Interviewer: The site has a tryptophan on a strand, with acidic side chains and an arginine nearby. What protein is this?

Designer: Peptidase E from Arcticibacterium luteifluviistationis, possibly just one domain of it. Every structure and binding outcome here is a computational prediction, not a measurement.

Interviewer: The target sequence is: MILCKHSSKMKIGLRYIYVLMTLGLISFGFAKHDFHTSLTEMKFNPSSNSFEITMRVFTDDFQRAIEESSGKTSVILSDEEFEPFIKKYIRKHFAFVKGKDVKFAHYLGIEAEPDASWIYLELPYSKELESYSILNTVLMELFDDQNNLLNVLKNDARHTLIFAKDSKLQSFPL

The starting minibinder, 66 residues long, is: MPRFSRFRESREDLDLAALELYLEEMRENGFSPATLDRAERLMRRNPRAAYRAFARYFGRRGRFFR

A model of the two together, with the target as the first chain:
Amino acid sequence: MILCKHSSKMKIGLRYIYVLMTLGLISFGFAKHDFHTSLTEMKFNPSSNSFEITMRVFTDDFQRAIEESSGKTSVILSDEEFEPFIKKYIRKHFAFVKGKDVKFAHYLGIEAEPDASWIYLELPYSKELESYSILNTVLMELFDDQNNLLNVLKNDARHTLIFAKDSKLQSFPL
Amino acid sequence: MPRFSRFRESREDLDLAALELYLEEMRENGFSPATLDRAERLMRRNPRAAYRAFARYFGRRGRFFR
């Protein structure tokens, strides 16, 4: 299956370049640091007038986060028993904020594999949303060196944000 | 229809981005060009298998050489 998306090679290559440059603050002296990263894409869908959001995390990291935040043991992310705790975790760590106003993406589900898990969300769009800031603290309670990359795609515009413990809140980039 | 089919393209893009990060880590740690070529070819043929092989190879112990 591969690459009917070869016409997308430049798009894929640009994403790799942006990801590498954005996360490429690893200097020679820092090449041995722990690699704690999440990757998120917010892609605007004009048909639904909403952002479709995919968040990719390491499965073992996220299992630990749910265990520690819920008090549960032996968490199985794909088991519906844990869905309320996953929803609560995402709501706490990924939000859109303007003063006292808070908006949340709607949780749609999770696909968990042994090494990576994908969390799916949807956020209705309105022009007002562009005045909000994005809060992203996913996994930062576990790892001081966590970096959360967020790509926001609307029409032909692409914006990349990196959240870290010293930059948990950033303006919506549209 | 798969439950999350509308997210398939985004999921694939993020998987490829993750594999490229792994390849860059390998390059920075001095893996041979032949090993890098093999890793890249595996990524192009079967991204999921490549991700699993890379994760296992680096052992979550170090999370890329802790």

The first step puts leucine in place of the binder's Phe7, in helix 1. What happens?

Designer: Predicted affinity is about the same, so the parent, the best design so far, stays. Phenylalanine rests against the target's Glu52, Ile53, Leu108 and Tyr120. Leucine gives up Leu108 but makes a backbone hydrogen bond to target Thr54 as the binder shifts. A smaller hydrophobic residue seems adequate.

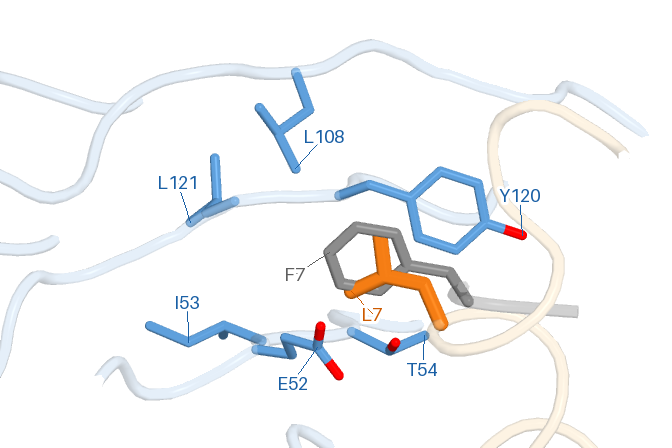
Leucine in place of Phe7 near target Glu52, Ile53, Leu108 and Tyr120, with the old side chain gray, the new orange and target residues blue. Dashes in these pictures mark polar contacts in a single prediction; the description keeps to bonds found in a majority of the models.

Interviewer: And leucine in place of Arg11, a turn along that helix?

Designer: That is predicted to bind far more weakly. Arginine forms salt bridges with the target's Glu111 and Glu113 and lies against its tryptophan, Trp118. The variant has no reliable placement, plausibly because leucine cannot complement those negative charges.

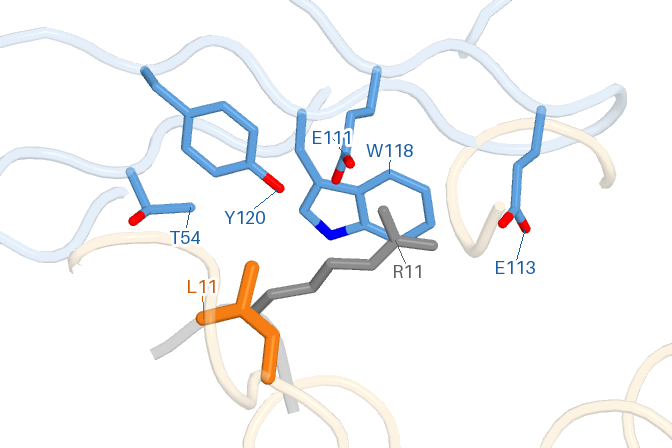
Leucine in place of Arg11, with target Glu111, Glu113 and Trp118.

Interviewer: What about lysine in place of Arg60, in the binder's tail?

Designer: It ranks about level with the parent. Arginine touches target Phe58 and pairs with target Asp60 and Asp61, while lysine finds no lasting partner in a shifted pose. Those contacts apparently add little here.

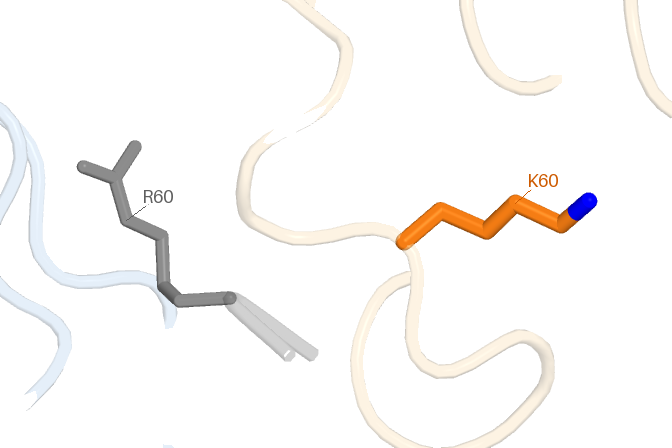
Lysine in place of the binder's Arg60.

Interviewer: Asparagine in place of Asp15, in helix 1?

Designer: Predicted affinity is much lower. Aspartate pairs with the target's Arg56 and sits against its Trp118; with asparagine, the model cannot place the binder confidently. The shapes are similar, suggesting that this parent depends on the charge.

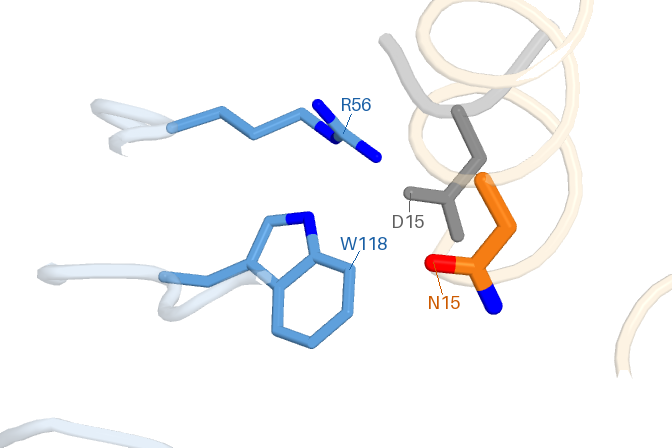
Asparagine in place of Asp15, with target Arg56 and Trp118.

Interviewer: How about serine in place of Arg11 together with tyrosine in place of Glu28, both in helix 1?

Designer: The pair ranks far worse, without a dependable pose. Serine cannot reproduce arginine's salt bridges, and Glu28 has no stable target contact to lose. Losing arginine is the likelier cause, given the leucine result, but neither replacement is isolated.

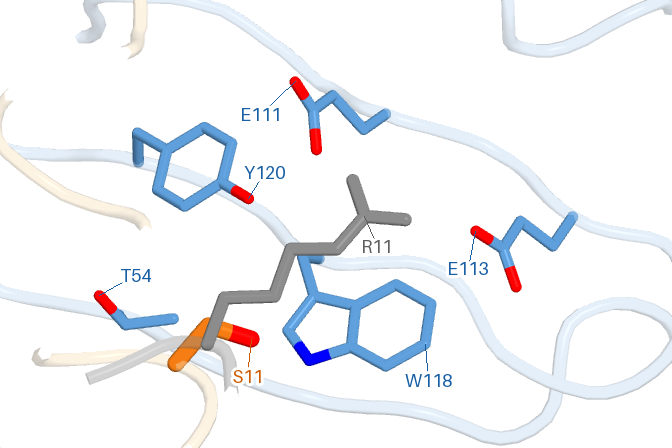
Serine in place of Arg11, with target Glu111, Glu113 and Trp118.

Interviewer: And serine in place of Arg66, the binder's last residue?

Designer: Predicted binding hardly changes. Neither side chain engages the target consistently. The pose moves and the binder's Asp15 leaves target Trp118, at no evident cost.

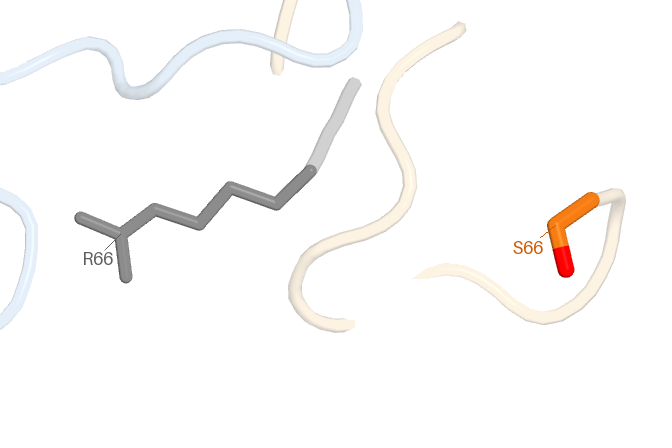
Serine in place of the binder's Arg66.

Interviewer: What of methionine in place of Phe4, in the opening loop, with phenylalanine in place of Leu21, in helix 1?

Designer: Together they are predicted to weaken binding greatly. Phe4 covers the target's Leu108, Gly109, Glu111 and Tyr120, and Leu21 meets its Phe35. The variant's placement is uncertain. Methionine may cover that surface poorly, or the new ring may crowd its neighbors; this step cannot say which.

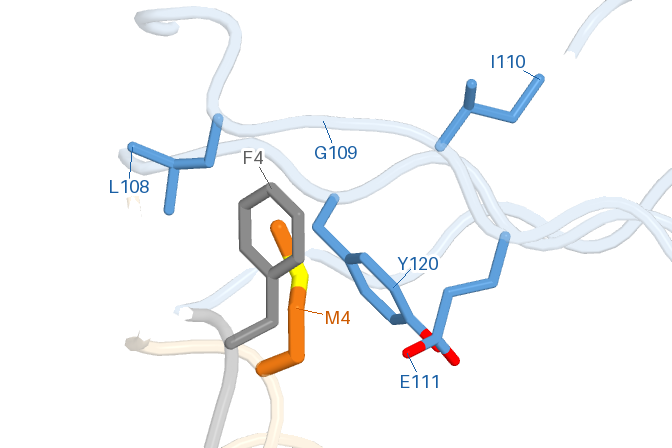
Methionine in place of Phe4, with target Leu108, Gly109, Glu111 and Tyr120.

Interviewer: Leucine in place of Glu20, in helix 1?

Designer: The two rank about equally. Neither residue holds on to the target, so the added hydrophobic surface has no apparent partner. The binder shifts and sheds some contacts elsewhere, and the parent stays.

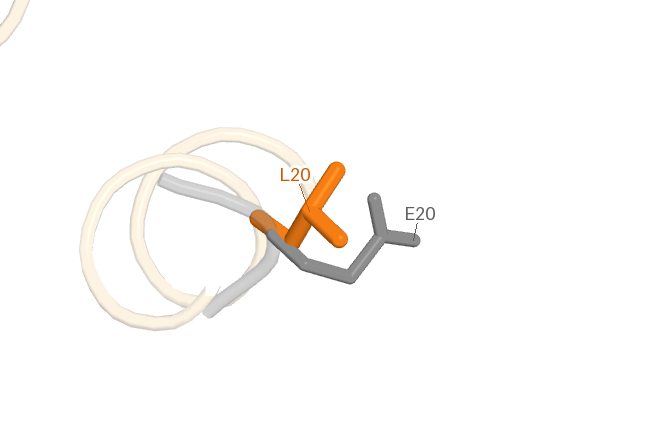
Leucine in place of the binder's Glu20.

Interviewer: In helix 3, what does leucine in place of Tyr51 do?

Designer: It is predicted to bind more tightly and becomes the parent. Tyrosine lies against the target's Arg56, Phe58, Asp115 and Ala116 and hydrogen-bonds to the Asp115 backbone, whereas leucine only grazes Arg56. The binder resettles, bringing its Glu25 onto target Phe35. Less bulk may allow a better overall fit, though the contacts alone don't explain the gain.

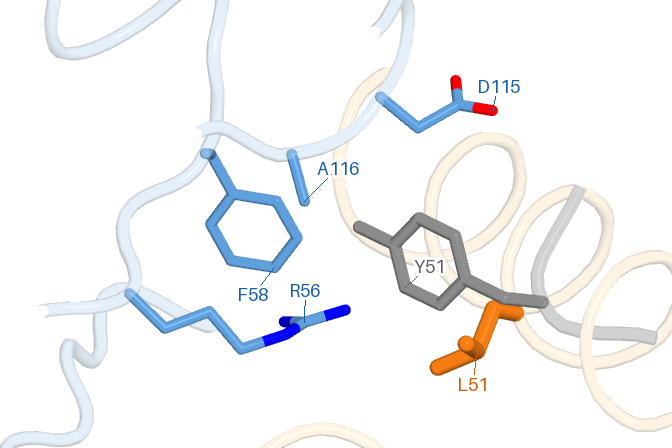
Leucine in place of Tyr51, with target Arg56, Phe58, Asp115 and Ala116.

Interviewer: And aspartate in place of the binder's own Arg56, also in helix 3?

Designer: This ranks better and is carried forward. Arginine only brushes target Asp115, and aspartate has no persistent target contact. In the new pose, the binder's Arg60 hydrogen-bonds to the target's Phe35 backbone and regains contact with target Phe58. The binder's Phe58 moves from target Phe35 to His33. Any benefit is probably indirect.

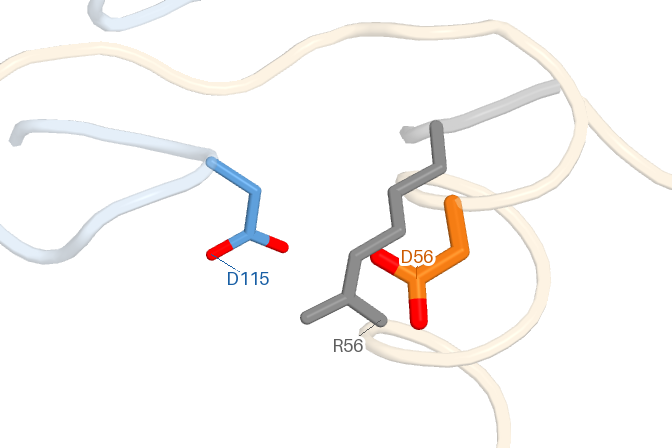
Aspartate in place of the binder's Arg56, with target Asp115.

Interviewer: What about serine in place of Tyr22, in helix 1?

Designer: It is predicted to bind more weakly. Tyrosine nestles against the target's Phe35 and Phe58, while serine scarcely reaches Phe35. That aromatic patch seems to reward a large ring.

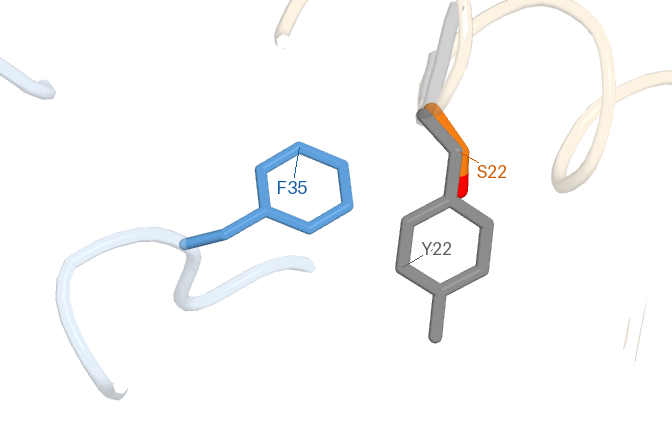
Serine in place of Tyr22, with target Phe35.

Interviewer: Leucine in place of Asp15?

Designer: By the score, it is far inferior. The salt bridge to target Arg56 disappears, and leucine makes only glancing contact with target Trp118. The binder's Leu14 and Ala18 also come off that arginine. A hydrophobic side chain presumably leaves its charged tip without a polar partner.

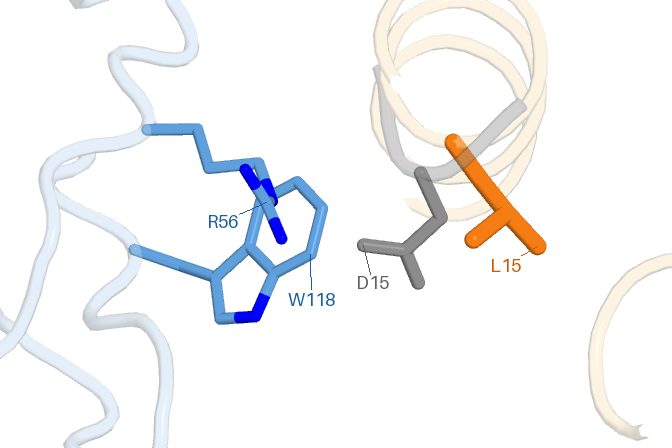
Leucine in place of Asp15, with target Arg56 and Trp118.

Interviewer: How about asparagine in place of Asp13, in helix 1, with lysine in place of Phe64, in the tail?

Designer: The combination is predicted to strengthen binding and becomes the parent. Asp13 sits near the like-charged target Glu41, which neutral asparagine only skims. Phe64 lies on the target's Ala112, Glu113 and Pro114, contacts that lysine abandons. The binder's Asp15 also gains a hydrogen bond to target Trp118. Relief of repulsion is plausible, but the credit cannot be divided.

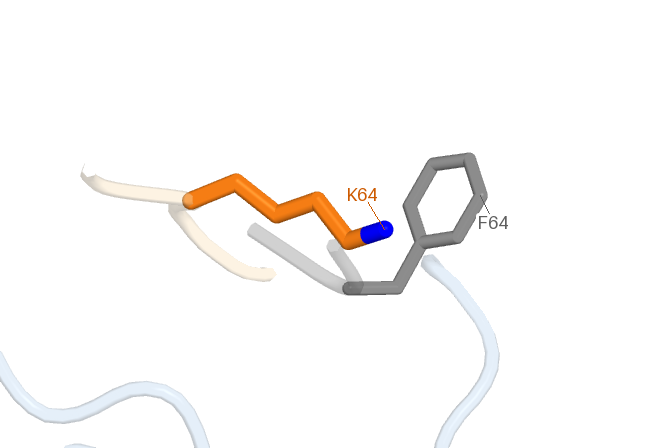
Lysine in place of the binder's Phe64.

Interviewer: And alanine in place of Arg48, in helix 3?

Designer: Predicted affinity is essentially unchanged, and arginine stays. Alanine loses the salt bridge to target Glu113, and the binder's Asp15 slips off target Trp118. That bridge looks dispensable, perhaps because the binder's Arg11 also serves Glu113.

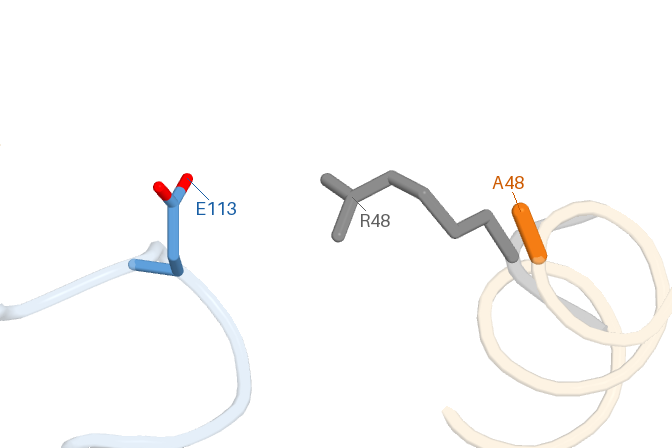
Alanine in place of Arg48, with target Glu113.

Interviewer: What comes of glutamate in place of Asp15 with phenylalanine in place of Leu51?

Designer: That design ranks far worse. Glutamate still touches target Trp118 but loses the hydrogen bond to it and the salt bridge to target Arg56. Phenylalanine leans on that arginine, which leucine hardly reaches, and the binder's Leu14 comes off it. The longer acid, the restored bulk or both could be responsible.

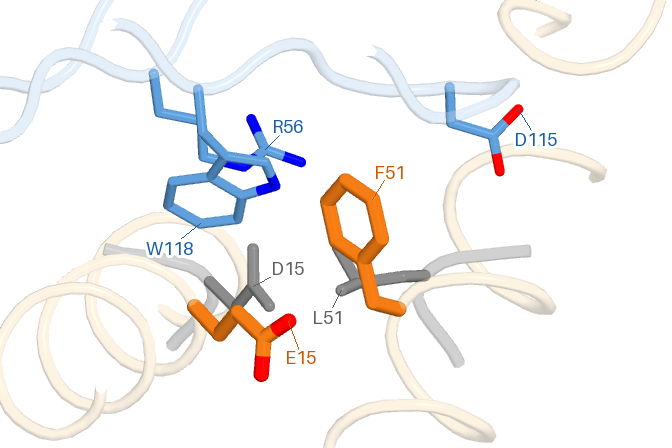
Glutamate in place of Asp15 and phenylalanine in place of Leu51, with target Arg56, Asp115 and Trp118.

Interviewer: And asparagine in place of Asp15, on the current parent?

Designer: This time it ranks about the same, and aspartate stays. Asparagine trades the salt bridge for a hydrogen bond to target Arg56 and still rests against target Trp118, though without hydrogen-bonding to it. Contacts elsewhere rearrange. This parent seems to tolerate a neutral partner where the starting design does not, so a replacement's effect depends on its background.

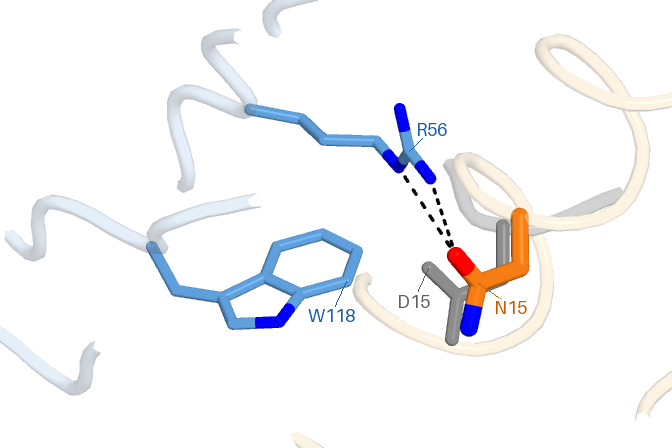
Asparagine in place of Asp15, with target Arg56 and Trp118.

Interviewer: Which design is best overall?

Designer: The one with asparagine in place of Asp13, leucine in place of Tyr51, aspartate in place of Arg56 and lysine in place of Phe64. It ranks far better than the start, and its interface is predicted with confidence.

Its sequence is: MPRFSRFRESRENLDLAALELYLEEMRENGFSPATLDRAERLMRRNPRAALRAFADYFGRRGRKFR

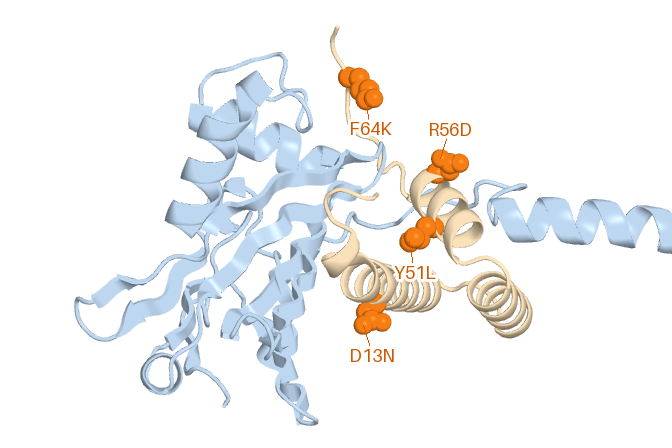
The final complex, with the target pale blue, the binder pale orange and side chains that differ from the start as orange spheres.

Interviewer: So what does this target want from a binder?

Designer: The predictions favor helix 1 lying across the target's strands. They favor arginine at binder position 11, facing target Glu111, Glu113 and Trp118, and a short polar residue at 15, facing target Arg56, with aspartate the safest choice. An aromatic ring at 22 suits target Phe35 and Phe58. Hydrophobic residues at 4, 7, 14 and 21 complete that face, although their individual importance is less certain.

In helix 3, the predictions prefer leucine to tyrosine at 51 and aspartate to arginine at 56. Neutral 13 is favored alongside lysine at 64, while 20, 48, 60 and 66 tolerate the replacements tried. They argue against leucine at 11 or 15, serine at 22, and assuming that more contacts mean tighter predicted binding.